User: What chemical problem does this site on the GGDEF domain-containing protein from Solicola gregarius pose for a 90-residue minibinder?

Target sequence: MQQLADLDPLTGLLRRGAFLAYIQDDLDLVRRRTSMPSLAMLDLDGFKEINDTIGHSAGDAVLARLAQAWTTGVRNGDVLGRYGGDEFALYMPNTSIADAYAVLRRLEQVHPDVTWSAGVTEWHGEPLGEWIERTDRAMYEDKRTRRGEAAS

Starting binder: MTELMKELKKELEKEFKEVREELKEFFKKDPELAADAILTYMSIFSQFEDEVEFYEEVEPSEESEKKFEKAAEELFEKLRKLRKKIRKLR

Structure prediction before any mutation:
Amino acid sequence: MQQLADLDPLTGLLRRGAFLAYIQDDLDLVRRRTSMPSLAMLDLDGFKEINDTIGHSAGDAVLARLAQAWTTGVRNGDVLGRYGGDEFALYMPNTSIADAYAVLRRLEQVHPDVTWSAGVTEWHGEPLGEWIERTDRAMYEDKRTRRGEAAS
Amino acid sequence: MTELMKELKKELEKEFKEVREELKEFFKKDPELAADAILTYMSIFSQFEDEVEFYEEVEPSEESEKKFEKAAEELFEKLRKLRKKIRKLR
């Protein structure tokens, strides 16, 4: 029952609040880890277009399908959440930023025909809210960089 | 944008519209299979938007026209492959 309140009914992933609570609990236990945890925020390219042109039912189906695929690509112990309408988040305990990027490349391989913008950061010991904000900014900067690469 | 770039943009917009109509029909028949095709469409359309936004901001030139033409050819090829996949599956 409580587990259902924690899950997004469309994707089966943790809802934003449950995702954040999970991270906070885990960070409170982090004392003698060999690596700090990493966080990724992912924003699907082109999702608004689908809702606007094909319809919200199609948007829902796309989110559910992608969540299903990505769940097969994450490692044991990684936590995937639906952070917003078209935003996903991935918490990677005991994972360097380099290894975090390797996880994202695996997500890319699981469904290679879809693209996203991503912000990936390693925790510096700051409060969770500041870490989230830093990661969100990294995602936004990735979106700008991808536009530049597409034009080159 | 040059006249050639504007023409390519219009042709791509027409192609995207046709693909959306095919995706709507496919989705009605098989939502789960169509979801994969729609995911592919999302990526292609996002690339198109990024290309258009960039080249609308830069000073038009022979070099920028050639680069946009190359990007447009890539987008057309991606859309052709997607349409072929949609027609095969439905």
């Amino acid at each position: 029952m409580q587990q259902l309140a924690d899950l997004d009914p469309l994707t089966g992933l943790l809802r934003r609040g449950a995702f954040l609570a999970y991270i906070q609990d885990d960070l409170d236990l982090v004392r003698r880890r060999t690596s700090m945890p990493s966080l990724a925020m992912l924003d699907l390219d082109g999702f608004k277009e689908i809702n606007d042109t094909i319809g919200h039912s199609a948007g829902d189906a796309v989110l559910a399908r992608l969540a299903q695929a990505w769940t097969t690509g994450v490692r044991n112990g990684d936590v995937l959440g639906r952070y917003g309408g078209d935003e996903f988040a991935l918490y990677m305990p005991n994972t360097s930023i380099a290894d975090a990027y390797a996880v994202l490349r695996r997500l890319e391989q699981v469904h290679p025909d879809v693209t996203w913008s991503a912000g990936v950061t390693e925790w510096h010991g700051e409060p969770l809210g500041e870490w989230i904000e830093r990661t969100d900014r990294a995602m936004y900067e990735d979106k700008r960089t991808r536009r530049g690469e597409a034009a080159s | 944008m040059t006249e050639l770039m504007k023409e390519l943009k219009k042709e791509l917009e027409k192609e995207f519209k046709e693909v959306r109509e095919e995706l709507k029909e496919f989705f009605k028949k098989d939502p789960e299979l169509a979801a994969d095709a729609i995911l592919t469409y999302m990526s292609i359309f996002s690339q198109f938007e990024d290309e258009v936004e960039f080249y609308e901001e830069v000073e038009p030139s022979e070099e920028s026209e050639k680069k946009f033409e190359k990007a447009a050819e890539e987008l057309f090829e991606k859309l052709r492959k997607l349409r072929k996949k949609i027609r095969k599956l439905r």

Reply: The site mixes hydrophobic helical surface with charged side chains, so a binder must cover the former without stranding the latter. Target Ile50, Ile54, Ala61 and Val62 lie near Glu49 and Arg65, and another helix presents Arg147, Ala150 and Ala151. All structures and binding effects here are computed, not measured.

User: The first candidate is L39F+S46G+E51V, in the binder's second helix. Leu39 touches target Val62, His111 and Val114, Ser46 meets Asp45, and Glu51 grazes Ala150 and Ala151. What happens?

Reply: Predicted affinity increases, making this the running best. Phe39 keeps the leucine's partners and adds target Arg65, Leu66 and Asp113. Val51 rests on Ala150, while Gly46 only skims Asp45. Better hydrophobic packing is plausible, but this comparison cannot apportion credit.

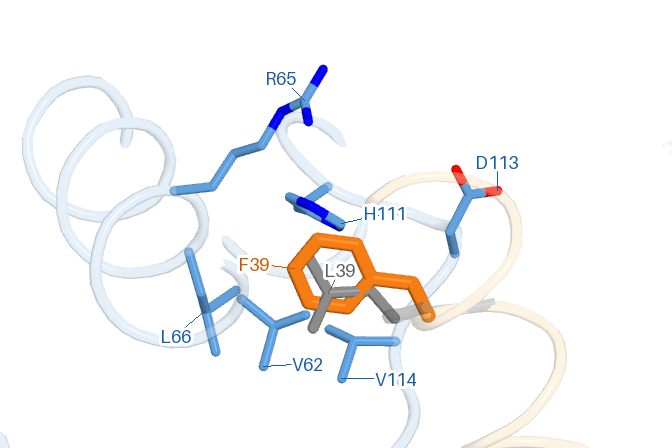
L39F beside target Val62, Arg65, Leu66, His111, Asp113 and Val114, with the old side chain gray, the new one orange and target residues blue. Each close-up shows one of several predicted models, with close polar atoms joined by dashes; a bond that most other predictions lack is treated as absent in the text.

User: What about F39L alone, reverting the ring that spans those target residues?

Reply: That is a poorer predicted binder. Leu39 touches target Val62, Arg65 and His111 but misses Leu66, Asp113 and Val114. The broader ring probably fills this patch better, and Phe39 stays.

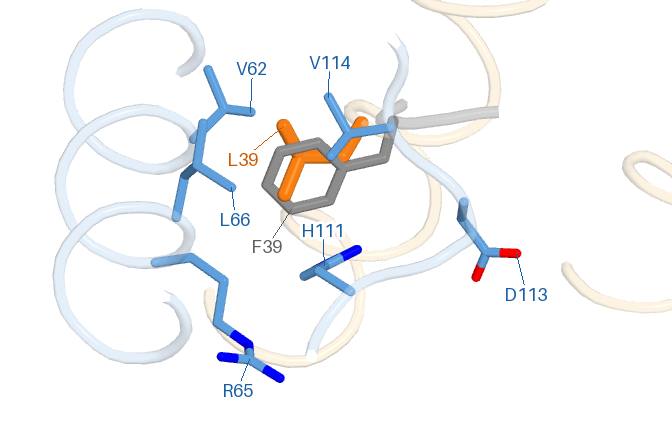
F39L with target Val62, Arg65, Leu66, His111, Asp113 and Val114.

User: Binder Ala35, a helical turn earlier, touches target Arg65. How does A35V fare?

Reply: Predicted affinity is higher, and the running best now includes Val35. It reaches target Ala61 and Val62 as well as Arg65. Its extra methyl groups likely fill space that alanine leaves open, although binder Ile38 loses contact with Val62.

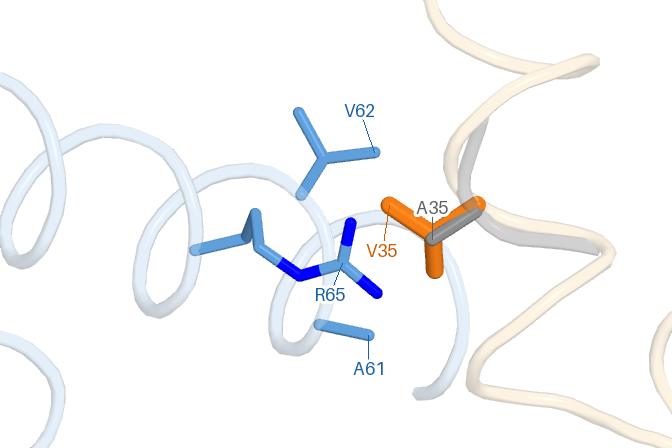
A35V with target Ala61, Val62 and Arg65.

User: In the binder's first helix, Phe27 lies across target Ser57, Ala58 and Ala61. What does F27P do?

Reply: Predicted affinity decreases sharply. Pro27 makes no lasting target contact, and binder Val35 and Ile38 also lose some packing. Proline removes the ring and a backbone hydrogen-bond donor, so both lost coverage and a disturbed helix may contribute.

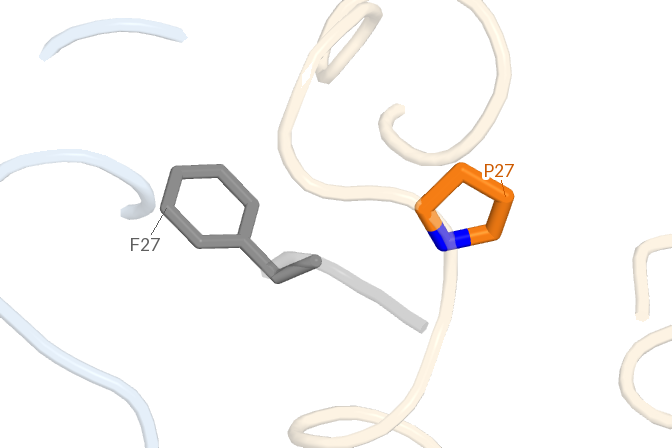
F27P, with the old binder laid onto the new pose and no target residue near enough to draw.

User: And M42A+F45K+D50L? Binder Met42 contacts target Gly46, Phe47, Ile50 and Val62, while the binder's Phe45 meets Glu49 and its Asp50 meets Arg147.

Reply: This is expected to be a weaker binder. Ala42 keeps only target Gly46 and Phe47, Lys45 touches Gly46 instead of Glu49, and Leu50 spreads over Lys143, Arg146, Arg147 and Ala150. Losing methionine's hydrophobic reach may matter, though no substitution is isolated.

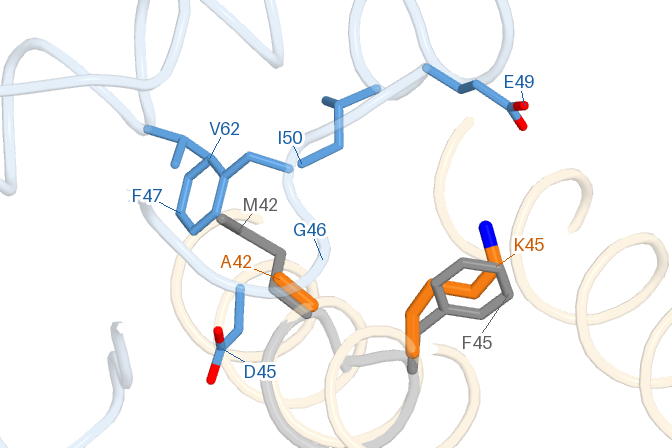
M42A and F45K with target Asp45, Gly46, Phe47, Glu49, Ile50 and Val62.

User: Next is V35N+D50W+F54T. Binder Val35 sits on target Ala61, Val62 and Arg65, Asp50 on Arg147, and Phe54 on Arg147, Gly148 and Ala151.

Reply: Predicted affinity is much lower. Asn35 and Thr54 hydrogen-bond to the target backbone at Ala61 and Arg147 respectively, and Trp50 lies against Arg146 and Arg147. The new bonds may not repay the lost nonpolar packing, but the tryptophan could also contribute.

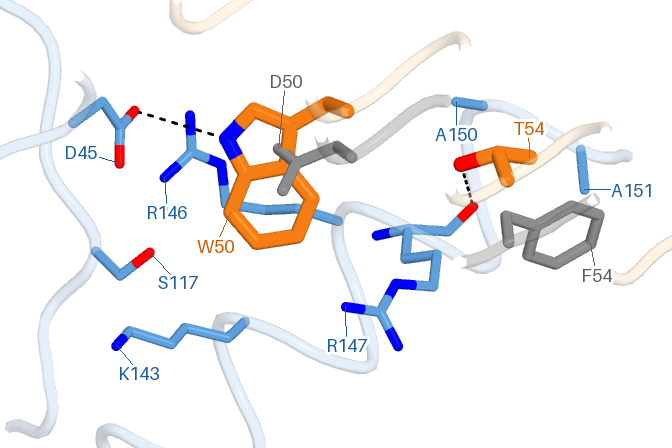
D50W and F54T with target Asp45, Ser117, Lys143, Arg146, Arg147, Ala150 and Ala151.

User: Binder Tyr55 touches target Ala151 and hydrogen-bonds to its backbone. What follows from Y55F?

Reply: Predicted affinity is essentially unchanged. Phe55 still rests on Ala151, suggesting that the hydroxyl adds little. The running best keeps tyrosine.

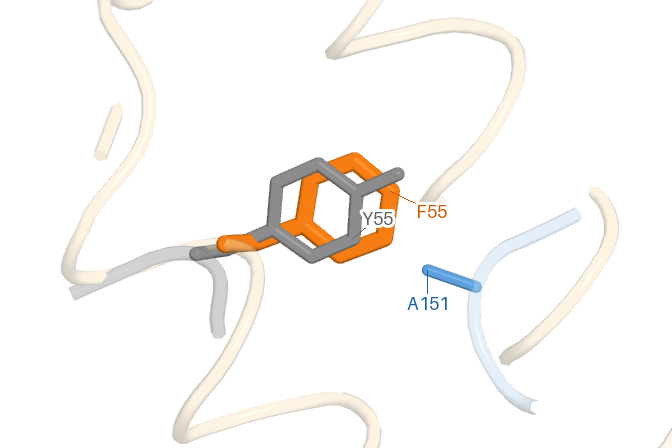
Y55F with target Ala151.

User: Consider S43L+D50R+E57L. Binder Ser43 hydrogen-bonds to target Thr115, Asp50 touches Arg147, and Glu57 forms a salt bridge with Arg144.

Reply: The result is a poorer predicted binder. Leu43 trades the hydrogen bond for packing against the target's Asp113, Val114 and Thr115, and Leu57 has no stable partner. Arg50 pairs with target Asp45 but approaches the like-charged Arg146. That repulsion or the lost polar bonds could be responsible.

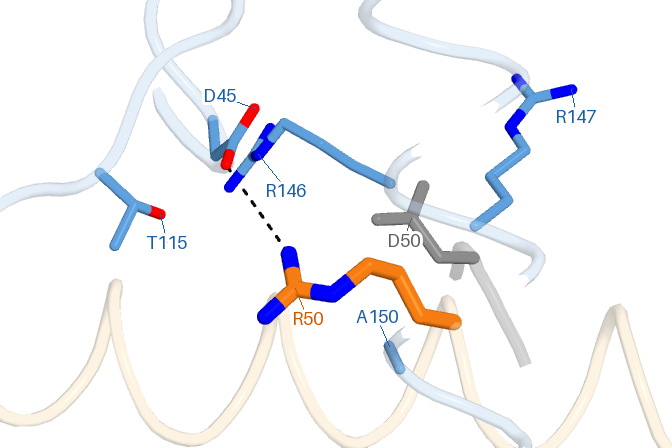
D50R with target Asp45, Thr115, Arg146, Arg147 and Ala150.

User: What if binder Asp50, against target Arg147, changes alone through D50N?

Reply: Predicted affinity holds about level, and Asp50 stays. The similarly sized asparagine keeps the Arg147 contact, so negative charge appears dispensable here.

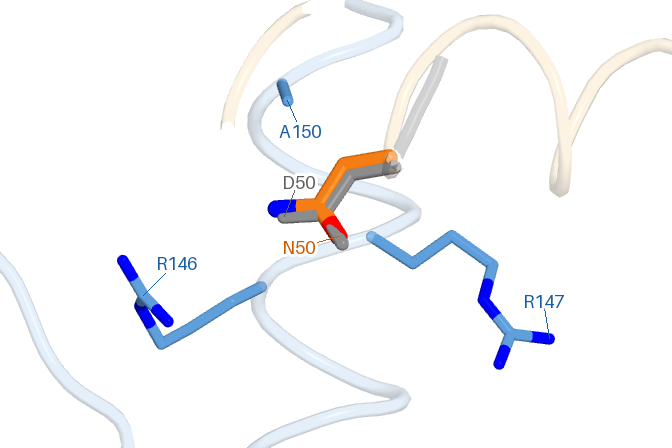
D50N with target Arg146, Arg147 and Ala150.

User: How about L4E+V35A+V51T? Binder Leu4 has no regular target partner, Val35 covers target Ala61, Val62 and Arg65, and Val51 meets Ala150.

Reply: Predicted affinity decreases greatly. Ala35 retains only target Arg65, Thr51 merely brushes Ala150 and Ala151, and Glu4 stays off the interface. Undoing Val35 probably accounts for some of this, given its earlier effect alone. Glutamate might also unsettle the binder's first helix.

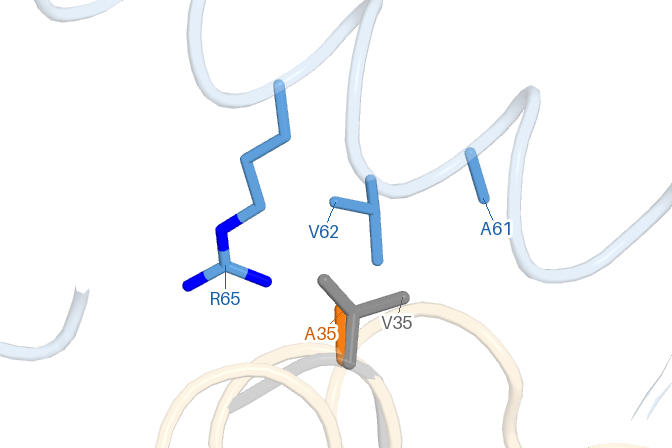
V35A with target Ala61, Val62 and Arg65.

User: Then F39L+F45M+E57V? Binder Phe39 occupies the patch around target Val62 and His111, Phe45 touches Glu49, and Glu57 pairs with Arg144.

Reply: A far weaker binder is expected. Leu39 lacks the ring's contacts with target Arg65 and Asp113, Met45 still touches Glu49, and Val57 loses the salt bridge. F39L alone costs less, so the other substitutions probably add to the decline.

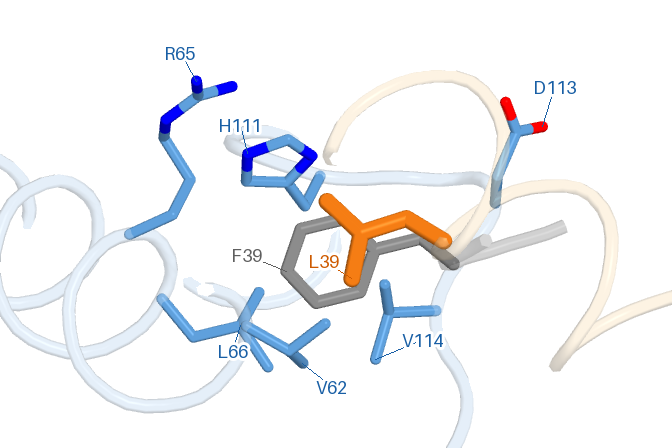
F39L with target Val62, Arg65, Leu66, His111, Asp113 and Val114.

User: What of L23R+V51I+F54D? Binder Leu23 leans on target Ile54, Val51 on Ala150, and Phe54 on Arg147, Gly148 and Ala151.

Reply: Predicted affinity is far lower, and the modelled pose is too uncertain to assign contacts. Placing charges at two hydrophobic contact positions is a possible cause, but remains conjecture.

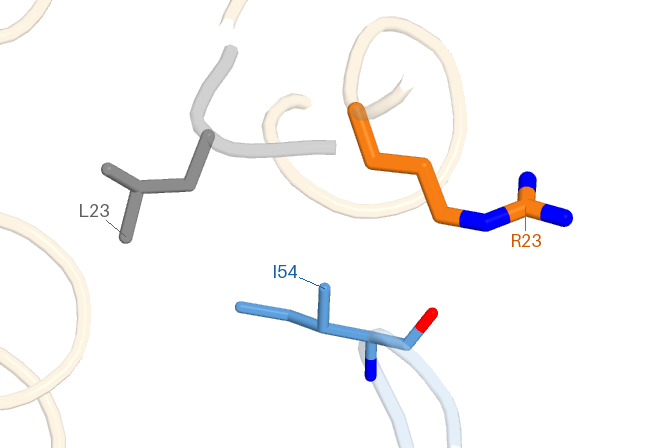
L23R near target Ile54, with the variant laid onto the earlier design's pose.

User: Binder Val51 sits against target Ala150. How does V51Y compare?

Reply: Predicted affinity decreases. Tyr51 touches both Ala150 and Ala151, so the contacts do not explain the loss. A compact side chain may simply fit better.

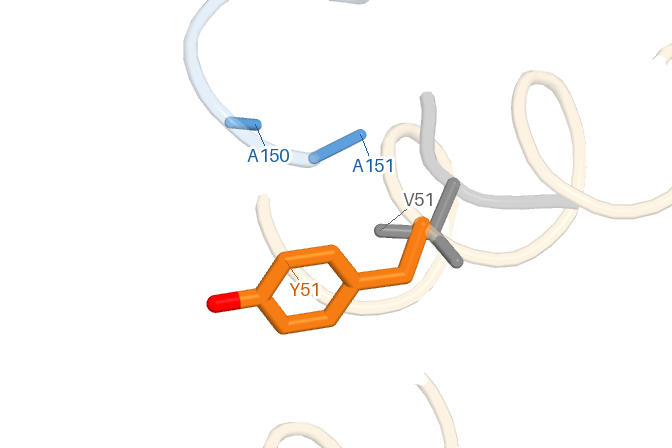
V51Y with target Ala150 and Ala151.

User: D50E lengthens the binder's acid beside target Arg147. What is the effect?

Reply: It gives a poorer predicted binder. Glu50 gains a salt bridge with target Arg146 but comes close to Asp45. Since asparagine is tolerated, the likely problem is that the extra length carries negative charge toward another acid.

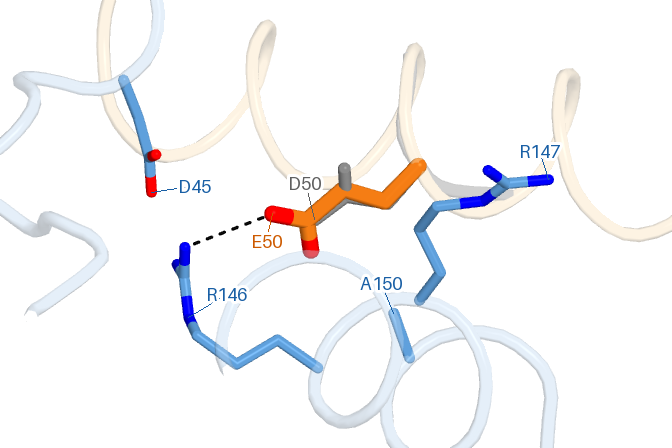
D50E with target Asp45, Arg146, Arg147 and Ala150.

User: And I38V+Q47M+K67Y? Binder Ile38 contacts target Ile50 and Ile54, Gln47 grazes Ala150, and Lys67, in the third helix, grazes Ala151.

Reply: Predicted affinity is much lower. Val38 keeps target Ile50 but exchanges Ile54 for Val62, Met47 finds no consistent partner, and Tyr67 only skims Ala151. Shortening Ile38 may loosen the packing, though these modest shifts hardly explain so large a decline.

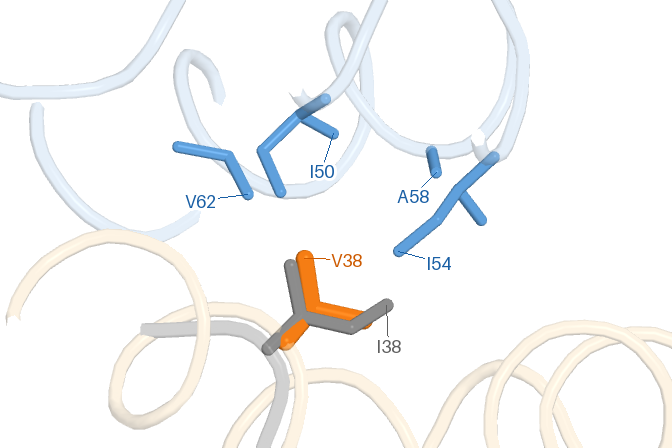
I38V with target Ile50, Ile54, Ala58 and Val62.

User: Binder Glu32 makes a backbone hydrogen bond to target Arg65. What does E32M do?

Reply: Predicted affinity is about the same, so Glu32 stays. Met32 preserves the bond, presumably because it does not require a particular side chain.

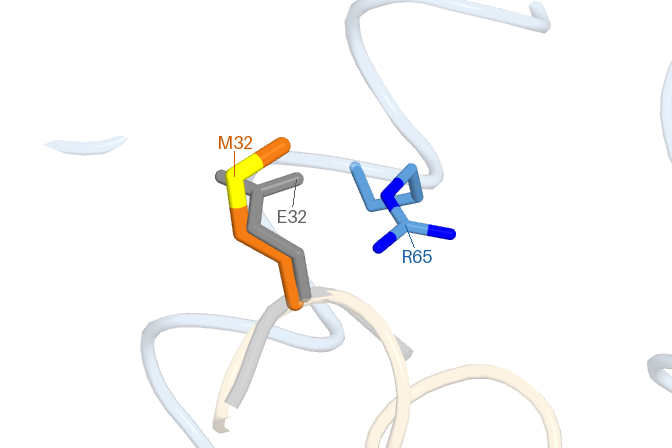
E32M with target Arg65.

User: Which design is best overall?

Reply: The one carrying A35V+L39F+S46G+E51V. It is a far better predicted binder than the start, with a confidently modelled interface.

Final binder: MTELMKELKKELEKEFKEVREELKEFFKKDPELAVDAIFTYMSIFGQFEDVVEFYEEVEPSEESEKKFEKAAEELFEKLRKLRKKIRKLR

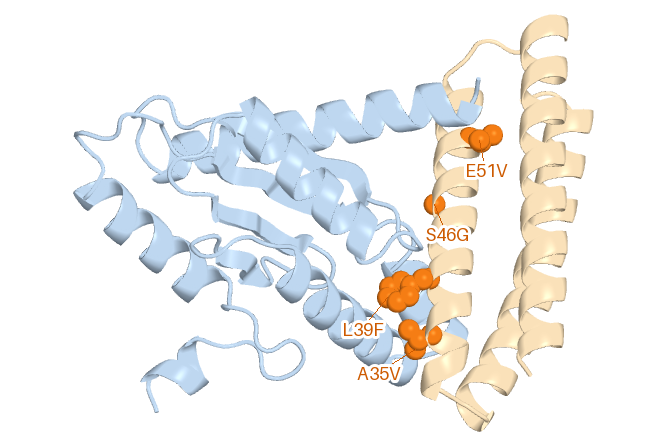
The final complex, with the target pale blue, the binder pale orange and side chains that differ from the start as orange spheres.

User: What does this target want from a binder?

Reply: The predictions favor hydrophobic coverage around target Ala61, Val62 and Arg65, most clearly through an aromatic ring at binder position 39 and valine at 35. They also favor keeping binder Phe27 rather than proline. Binder Leu23, Ile38, Met42 and Phe54 extend the packing, and Ser43 and Glu57 supply polar bonds, though their support comes only from combined substitutions.

Near target Arg147 and Ala150, the predictions favor a short polar side chain at binder position 50 and compact valine at 51. The hydroxyl at binder position 55 and the charge at 32 appear optional. They argue against shrinking the hydrophobic anchors or making them polar, and against long charged side chains at 50, which can gain a salt bridge while approaching a like charge.